Side-chain substitutions in a nanobody directed at Cas2

A leucine on a helix of the bacterial CRISPR-associated endoribonuclease Cas2 marks the site considered here, which extends onto neighboring loops and strands. The binder is a nanobody (VHH). Every structure and binding outcome below is computed, and none comes from a measurement.

Target sequence: MGWLIVLFDLPTDTKAERHQATKFRNGLLDLGYLMLQYSVYARCAVTLDKKKGFLNDIKKIAPTTGNVQCYFITDIQWEECITITKNKDKGLRQLEFEDKISDQLQFW

Starting nanobody sequence: QLQLVESGGGLVQAGGSLRLSCTASGSTRNMGWFRQGPGKEREFVAYITRSGDITTYADSVKGRFTISRDNAKNTLYLQMNSLKSEDTAVYYCAANDAGNPPMLVWGKGTRVTVSS

Backbone model:
Amino acid sequence: MGWLIVLFDLPTDTKAERHQATKFRNGLLDLGYLMLQYSVYARCAVTLDKKKGFLNDIKKIAPTTGNVQCYFITDIQWEECITITKNKDKGLRQLEFEDKISDQLQFW
Amino acid sequence: QLQLVESGGGLVQAGGSLRLSCTASGSTRNMGWFRQGPGKEREFVAYITRSGDITTYADSVKGRFTISRDNAKNTLYLQMNSLKSEDTAVYYCAANDAGNPPMLVWGKGTRVTVSS
């Protein structure tokens, strides 16, 4: 069991390109993906035997320009994810611990 | 400027139940629950699409937790049954806002402590 992570780089210079990008993002959400960051979407509960079906669904909605990459990672690898954020203008470490967690949550 | 506010956390004995709520300040797309246990990184718990037609659970909570939403109230729920000590964590609501592109927004979290 794991996650299918979708990363993409789509052109947005023209109105048609922006429309295609919007349609792709909406399609990912409708397929059950969660937007994690700009151009990074993820869907959990992907088994290896179902991965091909999820990839086919993405191929059906992908735009004709740009690129789309898909990575599979296991639930264990997901749980081992390390999040790094920095608060460069603060020196009071103990008093700012919750501020660093809050900054990380805003990023997400 | 979407804001998410969790509630419903507390102290509960193992085998017990809690219901978490998350109220959004406006319209949302897909929403979910994540949790962070002591000394651990954030882990996925459950999420639900805007329509509610797709729900997904981490294996560790499947069959015990139920995610649901009420879009008229902009509220997400997590019904947690048969709680175990390993469910002890800060639970965070997450949502994609209704923007274009949609952005990921997090709540501040609600603490759940499961005692033996």

Numbering is sequential along each chain and follows no antibody scheme. The leucine is target L29, initially contacted by binder R29, N30 and P102. Each design is made from, and compared with, the parent sequence, meaning the best nanobody so far. All substitutions are in the binder.

Design 1 changes P to D at position 102 and M to I at position 103. The proline rests on target L29, the methionine on target M35 and Y38. The predicted effect is unfavorable for binding. No reliable pose emerges, but a charge and a β-branched side chain may fit this largely nonpolar patch poorly.

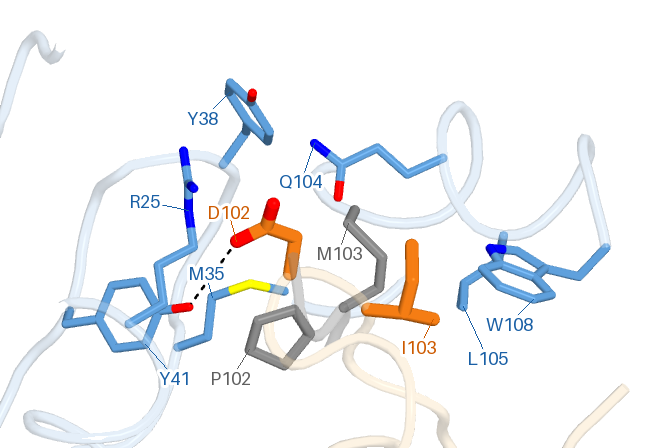
P to D at position 102 and M to I at position 103 near target M35 and Y38, with old side chains gray, new ones orange and target residues blue. These views use one predicted model apiece and draw its polar contacts as dashes; the description keeps to bonds found in a majority of the models.

Design 2 changes T to V at position 56, which touches target C44 and A45, and P to N at position 102, which touches target L29. Relative to the parent sequence, the pair seems to disfavor complex formation in the model. The nanobody's placement is uncertain, and neither substitution can be blamed alone.

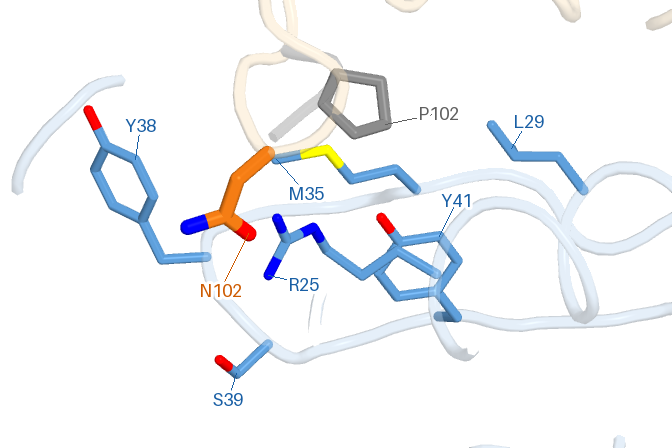
P to N at position 102, with target L29, M35 and Y38.

Design 3 changes L to Y at position 104, where the leucine lies against target L36. Per the model, this probably lowers affinity. The new contacts are unresolved, though a rigid aromatic ring may be hard to accommodate here.

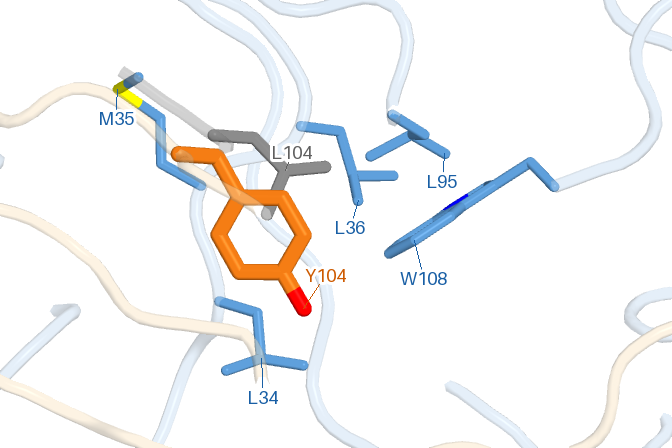
L to Y at position 104, with target L34, M35 and L36.

Design 4 changes R to Y at position 29 and Y to W at position 47. The arginine hydrogen-bonds to target N26 and touches target L29, while the original tyrosine bonds to the target G32 backbone and touches target G32 and C44. With both substitutions made, recognition is predicted to improve greatly, and this becomes the parent sequence.

In a shifted pose, binder Y29 lies across target N26, L29 and D30 and hydrogen-bonds to that aspartate. Binder W47 bonds to the target Y33 backbone and joins binder F44 against target L34, while binder N96 leaves target M35. Both new rings combine a broad surface with a hydrogen-bond donor, which may explain the gain, although their shares are not separated.

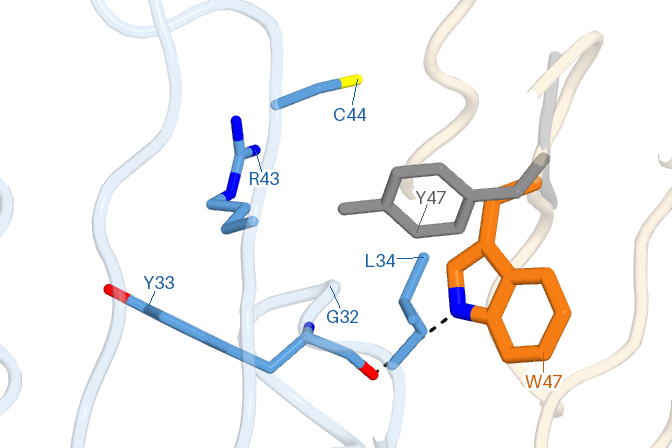
Y to W at position 47, with target G32, Y33 and L34.

Design 5 changes T to I at position 56, which touches target C44, and L to N at position 104, which now only grazes target M35. The nanobody is expected to bind more tightly, and both substitutions are carried forward. Binder I56 reaches target G32, R43 and C44, and binder N104 rests on target M35 and hydrogen-bonds to its backbone. As the pose moves, binder Y29 gains a bond to the target N26 backbone, while binder N30 and W47 lose theirs to target Y33. Either substitution could be responsible on this comparison alone.

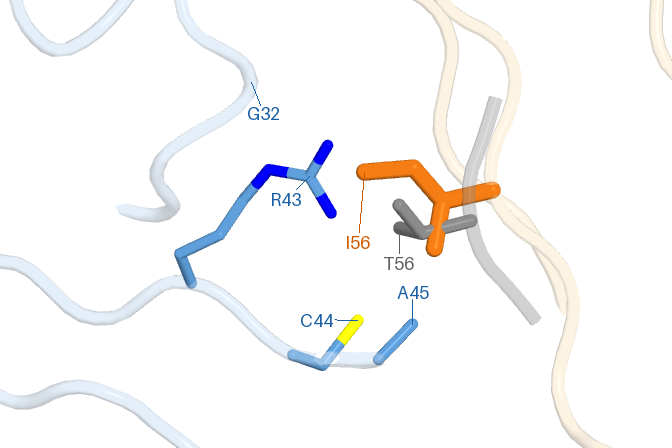
T to I at position 56, with target G32, R43 and C44.

Design 6 changes I to T at position 56, where the isoleucine covers target G32, R43 and C44. The computed effect is favorable for binding, making this the parent sequence. The threonine touches only target C44, but binder W47 regains its bond to the target Y33 backbone, perhaps because the smaller residue lets it settle. Only binder N104 distinguishes this sequence from design 4, so the asparagine appears to account for the preceding gain.

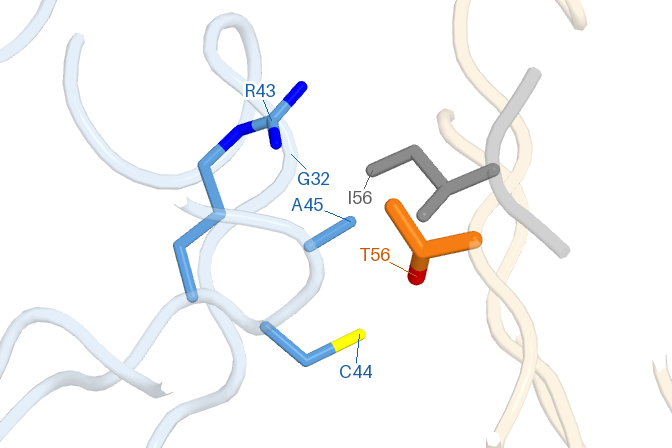
I to T at position 56, with target G32, R43 and C44.

Design 7 changes T to Y at position 56, beside target C44, and N to G at position 100, which touches and hydrogen-bonds to target T22. Against the parent sequence, the pair seems to strongly disfavor the modelled complex. No dependable pose results. Crowding by the ring and loss of the amide's bond are both plausible causes.

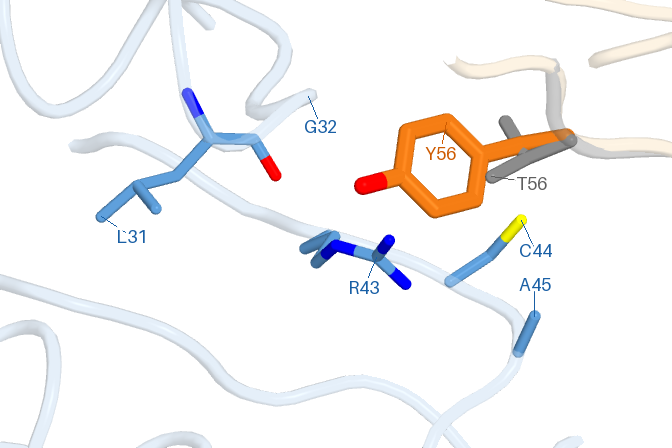
T to Y at position 56, laid onto the parent pose, with target R43, C44 and A45.

Design 8 changes N to G at position 100 and N to L at position 104, whose amides bond to target T22 and the target M35 backbone, respectively. According to the model, affinity probably falls sharply. The glycine holds no stable contact, and the leucine just brushes target M35. The pose shifts, restoring the bond from binder N30 to target Y33 but breaking, among other contacts, the parent's salt bridge between binder R50 and target D30. The two amides may together hold their loop in register.

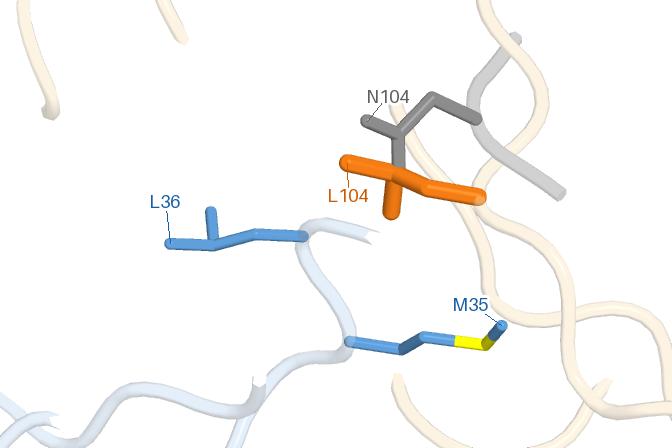
N to L at position 104, with target M35 and L36.

Design 9 changes N to R at position 104, where the asparagine bonds to the target M35 backbone. With this substitution, predicted recognition deteriorates. The arginine bonds to the backbone of target M35 and L36 and leans on target W108 in an altered pose. These contacts do not explain the decline.

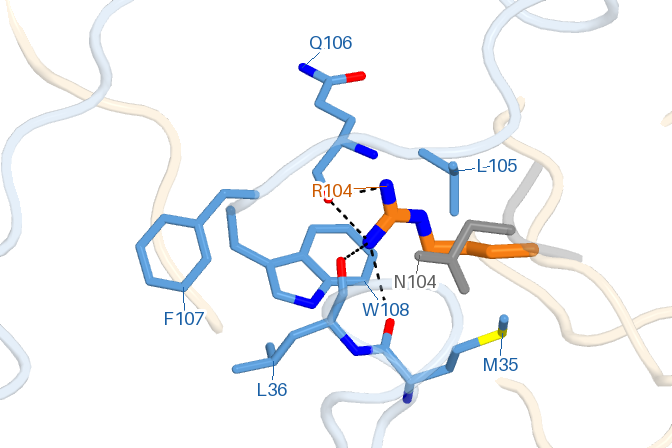
N to R at position 104, with target M35, L36 and W108.

Design 10 changes I to D at position 54, which lies on target L31, and N to L at position 100, which bonds to target T22. The nanobody is expected to bind far less tightly. Its placement is unresolved, but a carboxylate would suit a leucine neighbor poorly, and a hydrocarbon side chain cannot keep the hydrogen bond. Either could contribute.

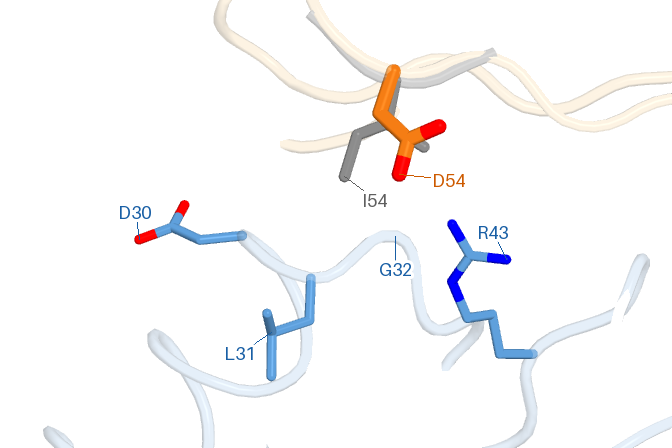
I to D at position 54, laid onto the parent pose, with target D30 and L31.

Design 11 changes W to Y at position 47, where the tryptophan bonds to the target Y33 backbone and covers target L34. The predicted effect is highly unfavorable for binding. No trustworthy pose remains. This single substitution isolates the tryptophan's importance, and suggests that the indole offers a shape and donor geometry that a phenol cannot reproduce.

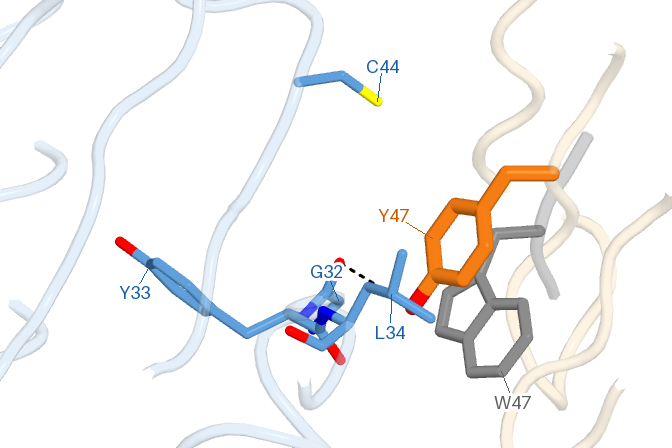
W to Y at position 47, with target Y33 and L34.

Design 12 changes R to Q at position 50, which pairs with target D30, and N to E at position 104, which bonds to the target M35 backbone. Compared with the parent sequence, this seems to disfavor computed complex formation markedly. The glutamine finds no lasting partner, the glutamate only skims target M35 and F97, and the shifted binder Y29 loses its bond to target N26. Losing the salt bridge, the backbone bonds or both is the likely cost.

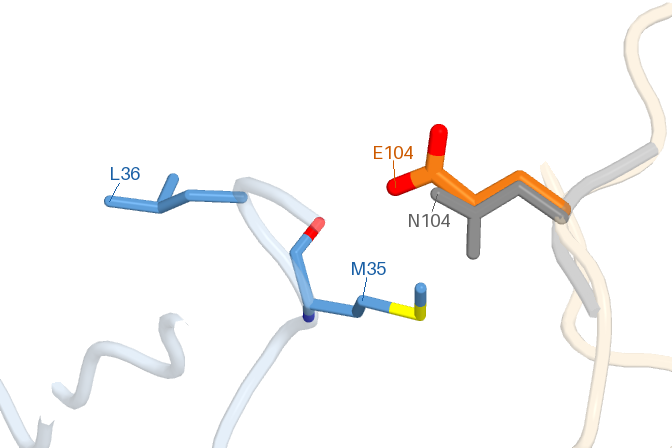
N to E at position 104, with target M35 and L36.

Design 13 changes P to S at position 102, against target L29, and M to F at position 103, against target M35 and Y38. Per the model, the pair probably lowers affinity greatly. New contacts cannot be assigned, but the loop may need proline's rigidity, methionine's adaptable shape or both.

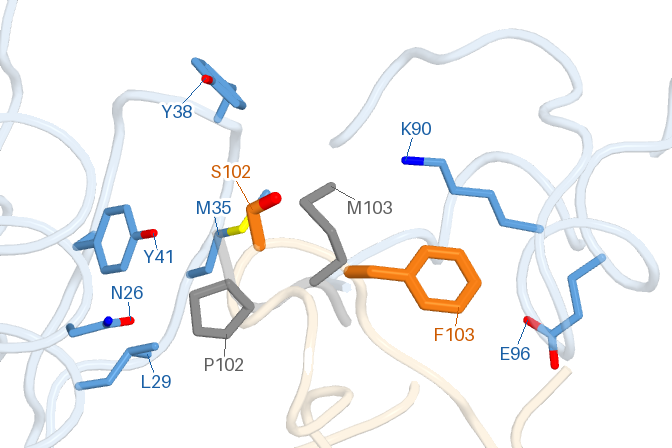
P to S at position 102 and M to F at position 103, with target L29, M35 and Y38.

Design 14 changes N to R at position 30, where the asparagine touches target L29 and bonds to its backbone. Should this substitution be made, recognition is predicted to deteriorate severely. The model settles on no clear pose, possibly because arginine is too long for a position so near the target's main chain.

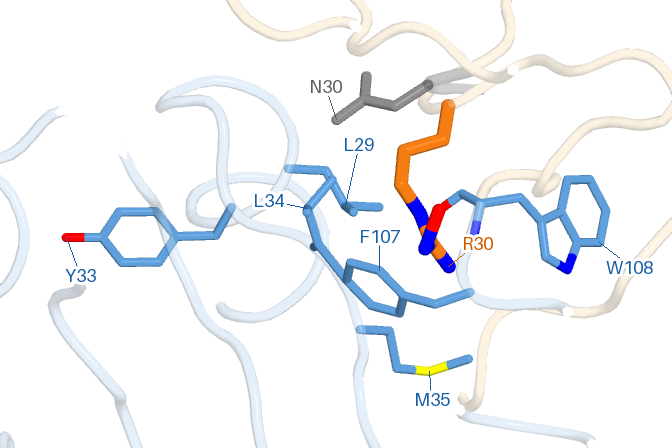
N to R at position 30, with target L29, Y33 and L34.

Design 15 changes Y to S at position 29, which spans target N26, L29 and D30, and N to K at position 104, which bonds to the target M35 backbone. Much weaker binding is expected. The serine scarcely reaches target L29, while the lysine moves to target L36 and W108. The rearranged complex loses the salt bridge of binder R50 and the contact of binder M103 with target M35, and brings binder E43 near the like-charged target E79. Either the missing ring or the longer side chain could drive this shift.

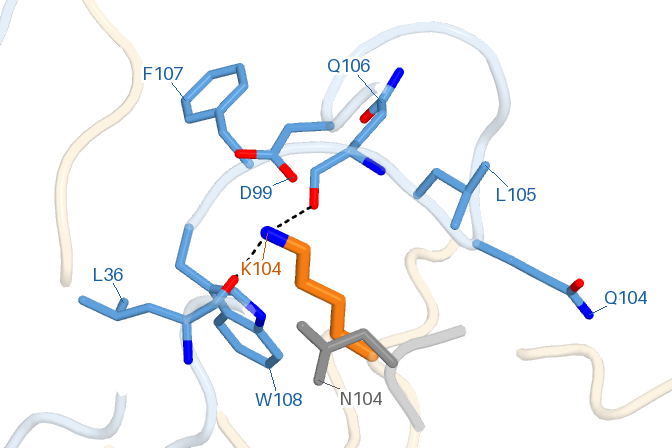
N to K at position 104, with target L36 and W108.

Design 16 changes W to L at position 47, which engages target Y33 and L34, and P to Y at position 102, which touches target L29. The modelled effect is strongly unfavorable for binding. The pose is undetermined, but leucine lacks the indole's donor, and tyrosine may distort or crowd the loop.

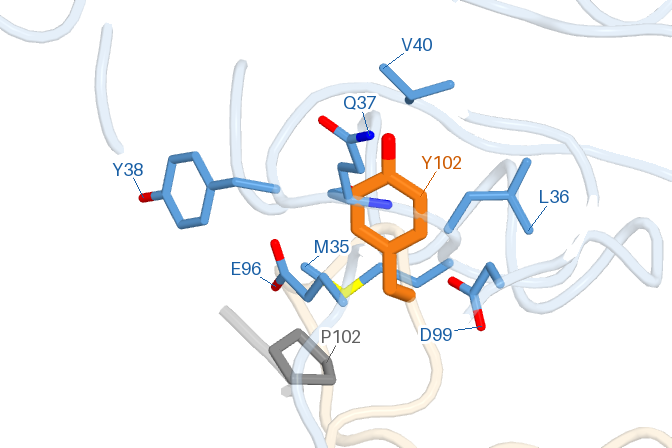
P to Y at position 102, laid onto the parent pose, with target M35 and Y38.

Design 17 changes W to M at position 47 and N to V at position 100, which bond to the target Y33 backbone and target T22, respectively. Relative to the parent sequence, predicted complex formation seems heavily disfavored. No convincing arrangement is found. Neither new side chain can donate a hydrogen bond, so nonpolar contact alone may be insufficient at one or both positions.

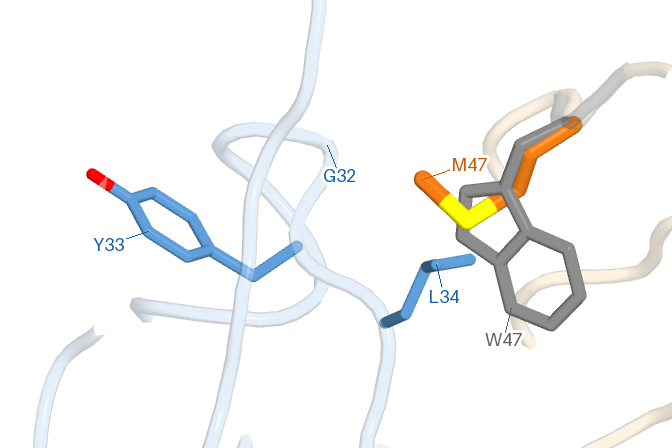
W to M at position 47, laid onto the parent pose, with target G32, Y33 and L34.

Design 18 changes Y to W at position 29, which lies over target N26, L29 and D30, and P to G at position 102, which rests on target L29. By the model's account, this probably lowers affinity. The tryptophan keeps the tyrosine's contacts except the bond to the target N26 backbone, while the glycine makes only glancing contacts. The pose shifts, and binder W47 and N100 lose their hydrogen bonds to the target. A looser loop or the larger ring may be responsible.

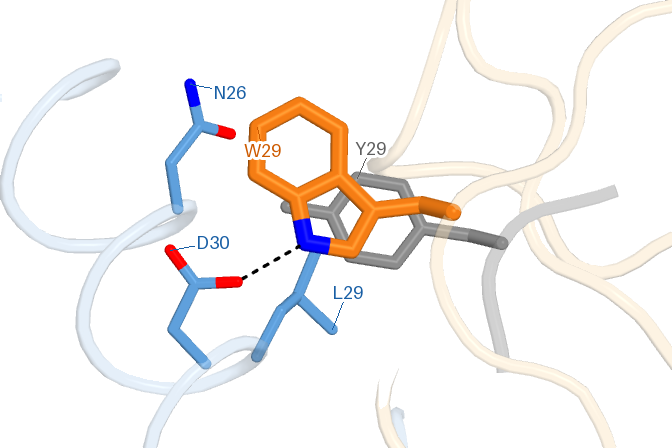
Y to W at position 29, with target N26, L29 and D30.

Design 6 ranks best overall, with a confidently modelled interface and far better predicted binding than the starting nanobody. It carries R to Y at position 29, Y to W at position 47 and L to N at position 104.

Final nanobody sequence: QLQLVESGGGLVQAGGSLRLSCTASGSTYNMGWFRQGPGKEREFVAWITRSGDITTYADSVKGRFTISRDNAKNTLYLQMNSLKSEDTAVYYCAANDAGNPPMNVWGKGTRVTVSS

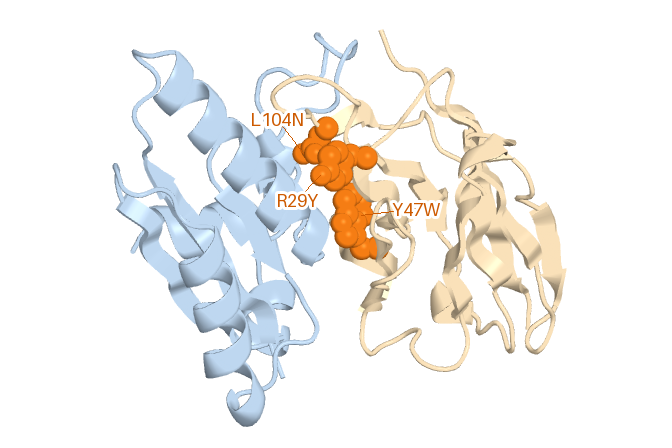
The whole final complex, with the target pale blue, the binder pale orange and side chains that differ from the start as orange spheres.

The predictions favor a binder that covers target L29, L34 and M35 while hydrogen-bonding to the backbone around them. The clearest preferences are tryptophan at binder position 47, facing target Y33 and L34, and short asparagine amides at binder positions 30 and 104, reaching the backbone of target L29 and M35. At binder position 56, threonine is favored over isoleucine despite touching less of the target.

Paired substitutions give more tentative support to binder Y29 and R50 around target D30, binder N100 at target T22, binder I54 on target L31, and binder P102 and M103 over target L29, M35 and Y38. The predictions argue against replacing the tryptophan, placing long charged side chains at binder positions 30 or 104, or disturbing the proline and hydrogen-bonding amides of the binder loop from position 100 to 104.